User: My target is 7,8-dihydroneopterin aldolase, a folate-pathway enzyme, from Piscirickettsiaceae. Its sequence: MDWIHIEGIRAQCVIGVHDWEKQSPQPIEIDLNLGCDLSAAGQSDDLTQTLDYKAITDDVLAWAQASRFELIETLAETLCQQLLDRYPLAQSVKMKLMKPHAVPYVGNVGLSIERHRGE

My starting nanobody, numbered sequentially along the chain: QVQLVESGGGLVQAGGSLRLSCAVSGRTFGIYNAGWFRQAPGKEREFVATIRWNSGETLYADSVKGRFTISRDTAKNMVFLQMNSLKIEDTALYYCAVTRLNIDLGLGNPRLFVYWGQGTQVTVSS

A model of the two together, with the target as the first chain:
Amino acid sequence: MDWIHIEGIRAQCVIGVHDWEKQSPQPIEIDLNLGCDLSAAGQSDDLTQTLDYKAITDDVLAWAQASRFELIETLAETLCQQLLDRYPLAQSVKMKLMKPHAVPYVGNVGLSIERHRGE
Amino acid sequence: QVQLVESGGGLVQAGGSLRLSCAVSGRTFGIYNAGWFRQAPGKEREFVATIRWNSGETLYADSVKGRFTISRDTAKNMVFLQMNSLKIEDTALYYCAVTRLNIDLGLGNPRLFVYWGQGTQVTVSS
Repeated sequence: MDWIHIEGIRAQCVIGVHDWEKQSPQPIEIDLNLGCDLSAAGQSDDLTQTLDYKAITDDVLAWAQASRFELIETLAETLCQQLLDRYPLAQSVKMKLMKPHAVPYVGNVGLSIERHRGE
Repeated sequence: QVQLVESGGGLVQAGGSLRLSCAVSGRTFGIYNAGWFRQAPGKEREFVATIRWNSGETLYADSVKGRFTISRDTAKNMVFLQMNSLKIEDTALYYCAVTRLNIDLGLGNPRLFVYWGQGTQVTVSS
């Protein structure tokens, strides 16, 4: 399994259970690893044999910035499922989603999840 | 995977009515909004109507407000568009779409809807 890394996606997202969180967006940070067989693209220099990391980034930004989930677990689950459904070459998605302003006196909090096609 | 299949399109005279149906199948849990979009030849795909899956709350494009009604049947996983008082400018390919994103009902951006049907043609003649 080969991996494409898209790190440091920064989005402004309405996310959280508290009323003040529901009223305005806050920054979230997303790192992605997309599992895909890259040998064909590496041998052919053919863009159709790999994942379009710009398109993936644009989708994740648009989806996260429009969403209003309470739980980062639900946001991350939904984003991973939509990536697998929209990008058939992706066999796996690893997502680290961080909410740096969630807890005072803590530098960052968040989660990591991994989802596989057909799971 | 979520699959959507539209039906009910056809040829109708101006002033007439049609009812579009959309069957939603596969992994249907977690749908937040459903919608209808349309695309006339040479134009961008445009928003027509959306419905909140759980509450049934609706929103319409200004051009169809008062003439079209979106509804859904959560037990049968169906989405409907009742189109009354049809105008020639309503001629388009009509698409059903759903999203798992928890978004405001007024966000009719097609990019936010990941699951689409193949479309059903509506043609309105004078």

Where does it sit?

Advisor: On a mostly helical surface spanning target D58 to A66 and T78 to R86, with target S67, R68 and F69 in a loop. The binder's CDR3 makes most contacts. All structures and binding changes here are predictions, not measurements. Each trial is compared with the incumbent, the best design so far.

User: Binder V114, in CDR3, rests against target W63 and Q82. Does V114A bind better or worse?

Advisor: Worse; predicted binding drops. Alanine keeps target Q82 but is probably too short to reach W63.

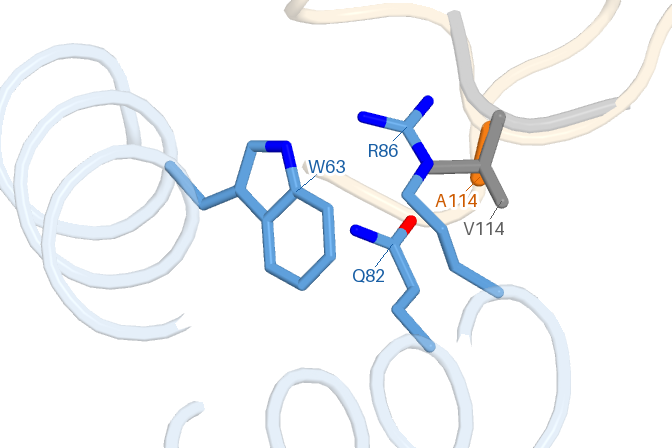
V114A near target W63, Q82 and R86, with the old side chain gray, the new one orange and the target's residues blue. Throughout, dashed lines are the polar contacts of just the one model drawn; the description keeps to bonds found in a majority of the models.

User: Binder Y115, in CDR3, touches and hydrogen-bonds to target D85. What's the verdict on Y115W?

Advisor: Unfavorable: weaker predicted binding. Tryptophan still touches target D85 but loses the hydrogen bond, suggesting that tyrosine's hydroxyl matters.

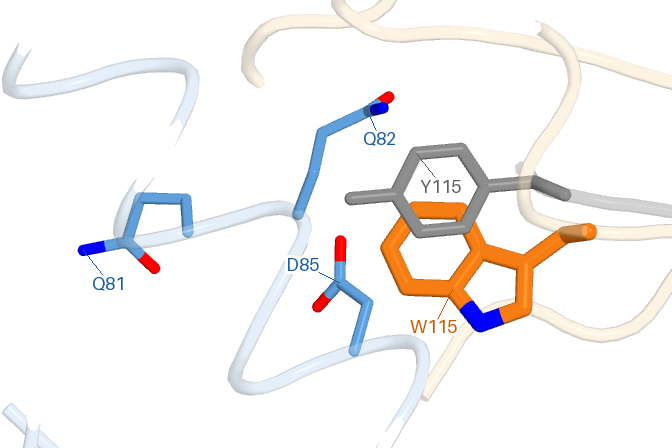
Y115W near target Q81, Q82 and D85.

User: Binder I103, in CDR3, lies against target A66. Would binding suffer with I103Y?

Advisor: Yes, it is expected to suffer. Tyrosine still meets target A66, but binder N102 loses some contact with target R68, perhaps because the ring displaces the loop.

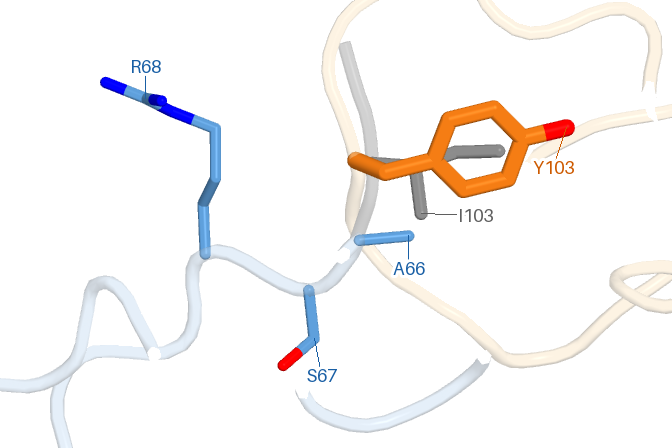
I103Y near target A66, S67 and R68.

User: Binder W53, in CDR2, has no stable contact, while I103 touches target A66. Is the effect of W53V with I103G positive, negative or null?

Advisor: Positive, as predicted, and the pair becomes the incumbent. Binder V53 stays clear, while G103 forms a backbone-to-backbone hydrogen bond with target A66. Losing the side chain may allow a closer approach, though this trial cannot separate the edits.

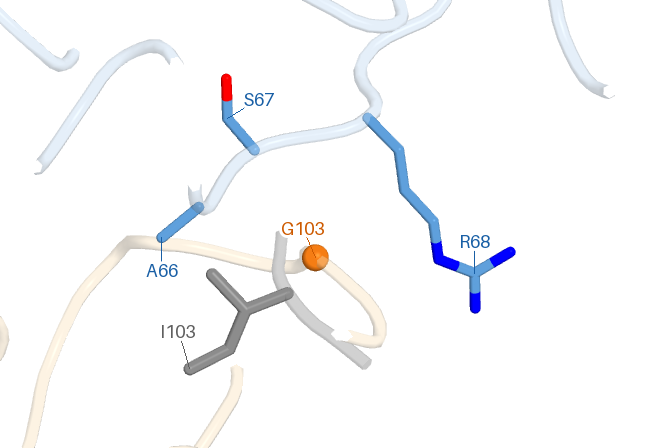
I103G near target A66, S67 and R68.

User: Given that backbone bond from binder G103 to target A66, does G103V improve recognition?

Advisor: No, predicted recognition worsens greatly. Valine touches target A66 but loses the bond. Binder V53 is unchanged, so the glycine itself seems to matter.

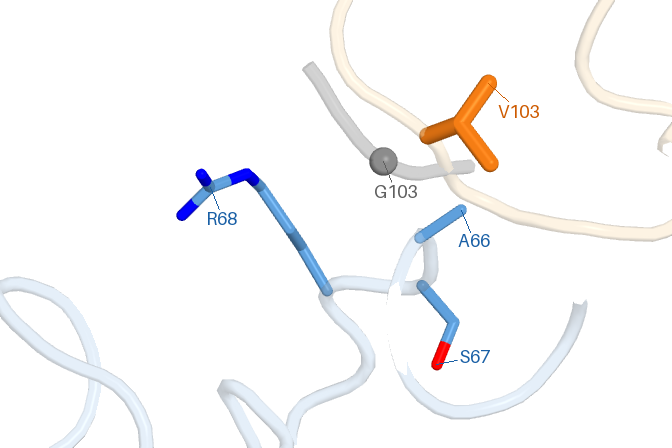
G103V near target A66, S67 and R68.

User: Binder R100, in CDR3, hydrogen-bonds to target Q82 through its backbone. Does R100L make the association less stable?

Advisor: No, the modelled association becomes more stable, and the edit joins the incumbent. Leucine keeps that bond and nestles against target Q81 and Q82, probably covering the nonpolar stems of these glutamines.

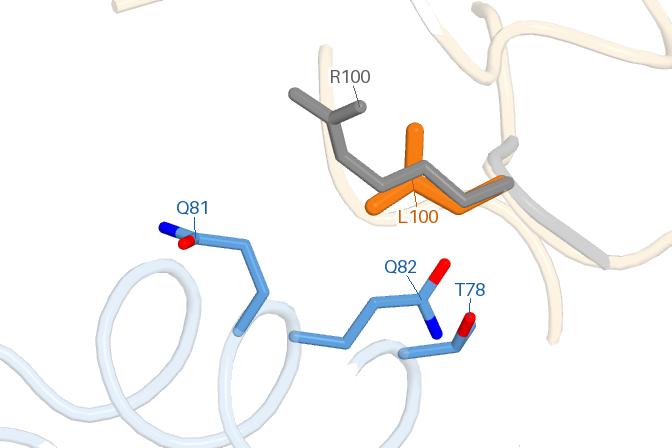
R100L near target T78, Q81 and Q82.

User: Binder Y32, in CDR1, leans on target F69. Is Y32K better or worse?

Advisor: Better; predicted binding improves, and the edit is kept. Lysine makes no lasting contact, so any benefit looks indirect. Binder R27 gains a salt bridge to target D85, binder L100 reaches target T78, and binder R111 touches target D58.

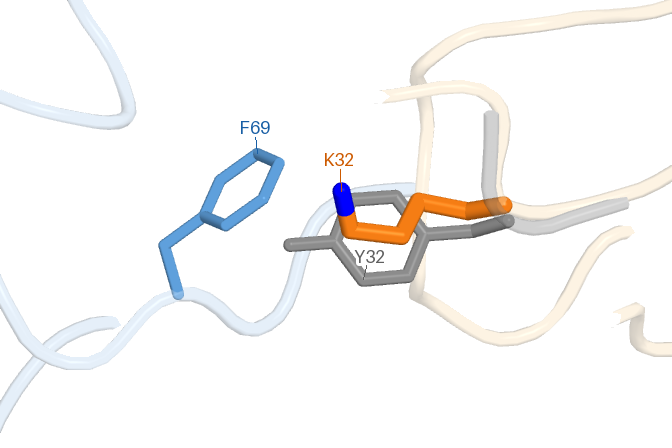
Y32K near target F69.

User: Binder L100 now contacts target T78, Q81 and Q82, with a backbone bond to Q82. What's the verdict on L100S?

Advisor: Unfavorable: weaker computed binding. Serine only grazes target F69, T78 and Q82, and the backbone bond goes. It is likely too small to fill leucine's space.

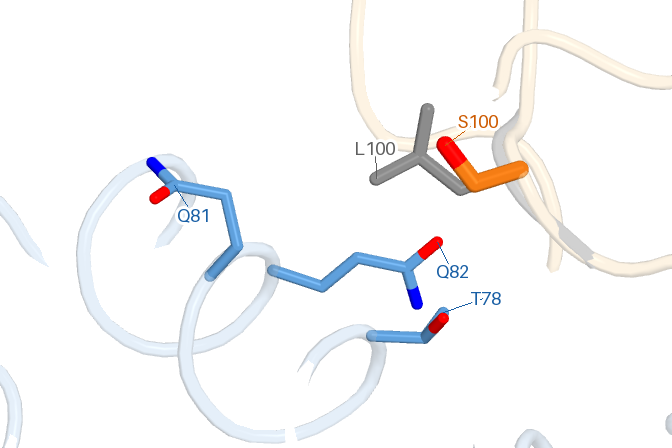
L100S near target T78, Q81 and Q82.

User: Binder N102, in CDR3, touches target R68 and F69 and hydrogen-bonds to R68's backbone. Would binding suffer with N102S plus L100F, replacing the leucine against target T78, Q81 and Q82?

Advisor: Yes, predicted binding suffers badly. Binder S102 bonds to the backbones of target R68 and F69, but binder F100 only brushes the surface and loses its bond to target Q82. The ring may fit poorly, though either edit could contribute.

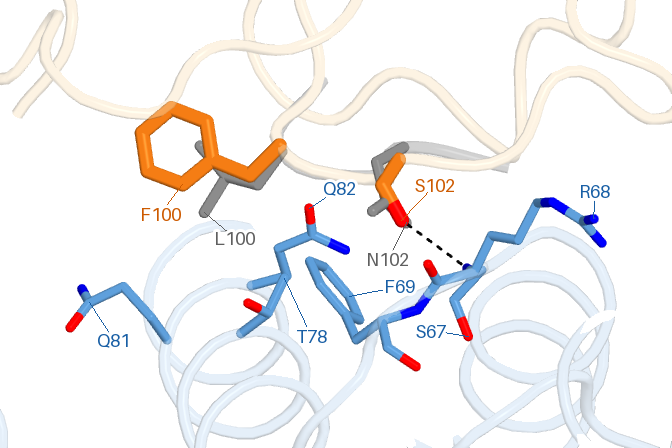
N102S and L100F near target R68, F69, T78, Q81 and Q82.

User: Take that same leucine, with its backbone bond to target Q82. Is the effect of L100P positive, negative or null?

Advisor: Strongly negative in the prediction. Proline touches target T78 and Q82 but loses Q81 and the bond. Its rigid ring and missing amide hydrogen probably disrupt the backbone arrangement here.

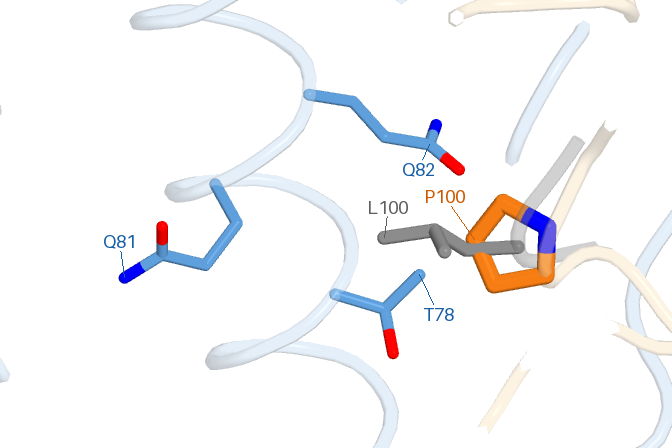
L100P near target T78, Q81 and Q82.

User: Binder G103 still bonds to target A66's backbone. Does G103V improve recognition in the present incumbent?

Advisor: No, modelled recognition is again far worse. Valine trades the bond for side-chain contact, and binder N102 loses some contact with target R68. A new salt bridge from binder D104 to target R68 evidently cannot compensate.

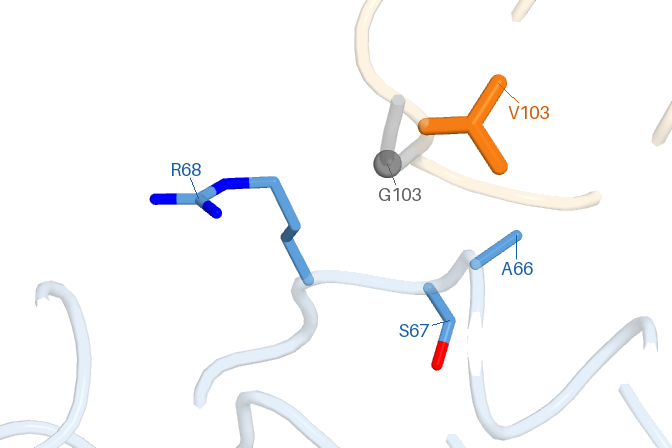
G103V near target A66, S67 and R68.

User: Binder V114 now touches target W63, Q82, D85 and R86, while G103 bonds to target A66. Does G103F with V114T destabilize the association?

Advisor: Yes, it is predicted to be much less stable. Binder F103 touches target A66 without the backbone bond. Binder T114 hydrogen-bonds to target Q82 but loses W63 and D85. Both echo earlier setbacks, so neither takes sole blame.

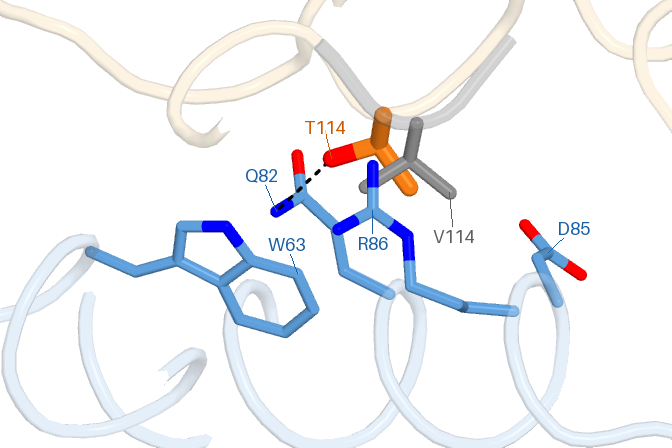
V114T near target W63, Q82, D85 and R86.

User: In CDR3, binder R111 touches target D58, D59 and A62, salt-bridges to D59, and bonds through its backbone to W63 and R86. Binder F113 skims target R86. Is R111Y with F113Y better or worse?

Advisor: Far worse; expected binding drops sharply. Binder Y111 hydrogen-bonds to target D59, and Y113 gains a backbone bond to target R86, but the D59 salt bridge disappears, as does binder R27's to target D85. Losing a positive charge beside two aspartates is a plausible cause, though the edits are not separated.

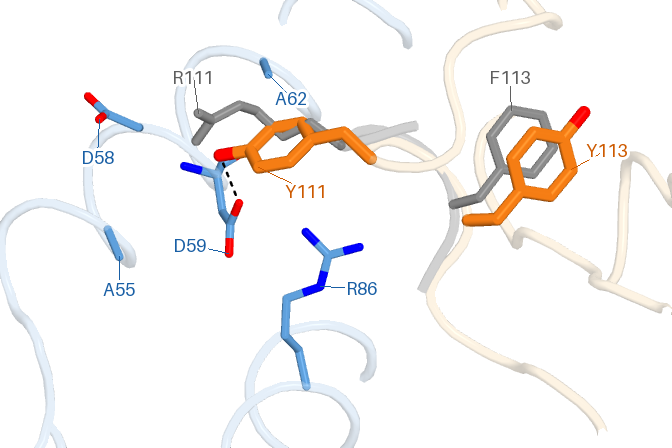
R111Y and F113Y near target D58, D59, A62 and R86.

User: Back to binder L100, against target T78, Q81 and Q82. What's the verdict on L100Y?

Advisor: Unfavorable: much weaker predicted binding. Like phenylalanine, tyrosine makes only glancing contact and loses the backbone bond to target Q82. An aromatic ring seems too bulky to settle here.

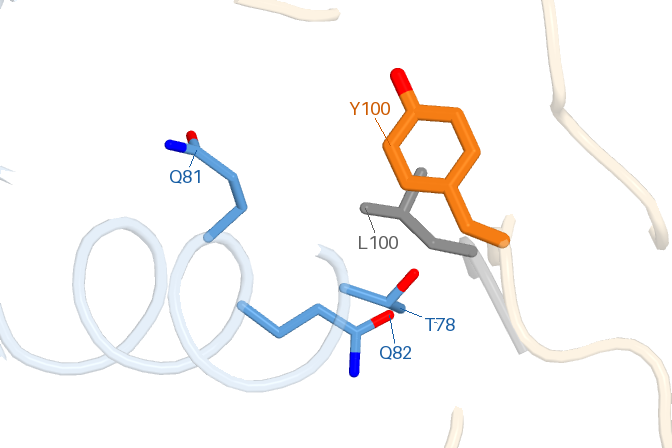
L100Y near target T78, Q81 and Q82.

User: Binder Y115 still hydrogen-bonds to target D85. Would binding suffer with Y115M?

Advisor: Yes, computed binding suffers. Methionine touches target D85 without bonding to it. As with tryptophan, contact alone apparently cannot replace the hydroxyl.

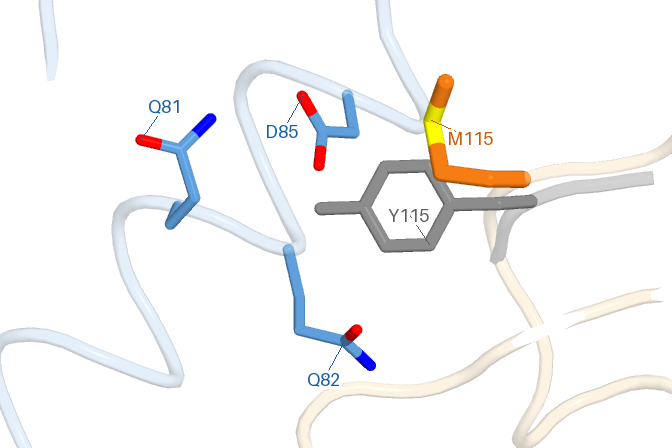
Y115M near target Q81, Q82 and D85.

User: Binder T99, in CDR3, hydrogen-bonds to target Q82, beside L100 on target T78, Q81 and Q82. Is the effect of T99G with L100P positive, negative or null?

Advisor: Strongly negative, as predicted. No reliable bound arrangement emerges, so the contacts cannot explain it. Proline alone already does badly, and glycine's share is unknown.

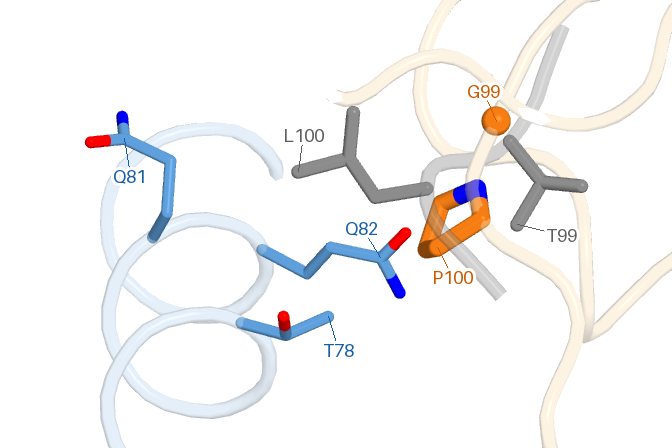
T99G and L100P near target T78, Q81 and Q82, with the variant laid onto the earlier design's pose.

User: Which design is best overall?

Advisor: The one carrying Y32K, W53V, R100L and I103G. It has a confidently modelled interface and is predicted to bind far better than the start. Its sequence: QVQLVESGGGLVQAGGSLRLSCAVSGRTFGIKNAGWFRQAPGKEREFVATIRVNSGETLYADSVKGRFTISRDTAKNMVFLQMNSLKIEDTALYYCAVTLLNGDLGLGNPRLFVYWGQGTQVTVSS

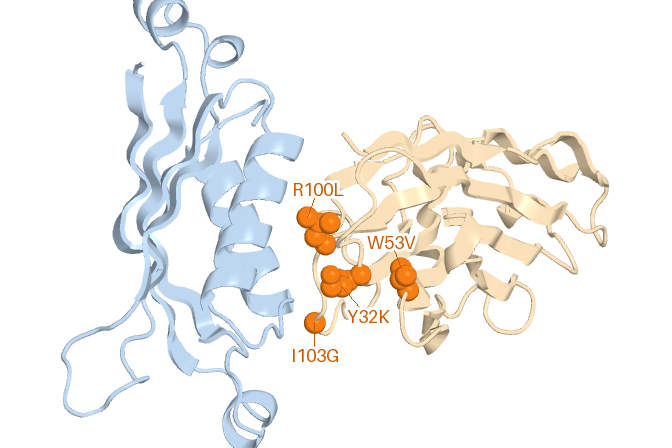
The whole final complex, with the target pale blue, the binder pale orange and side chains that differ from the start as orange spheres.

User: What does this target want from a binder?

Advisor: The predictions favor a close-fitting CDR3. They favor leucine at binder position 100, against target T78, Q81 and Q82, and glycine at 103, where the backbone meets target A66. Binder V114 supplies nonpolar contact with target W63, and Y115 offers a hydroxyl to target D85. Lysine is preferred to tyrosine at binder position 32, apparently indirectly.

The modelled interface also rests on binder R111 and R27 pairing with target D59 and D85, binder L101 and L112 covering target W63 and A66, and binder T99 and N102 bonding to target Q82 and R68. None of these is tested alone.

On the binder, the predictions argue against adding a side chain at 103, using serine, proline or an aromatic ring at 100, shrinking V114, or giving up Y115's hydrogen bond.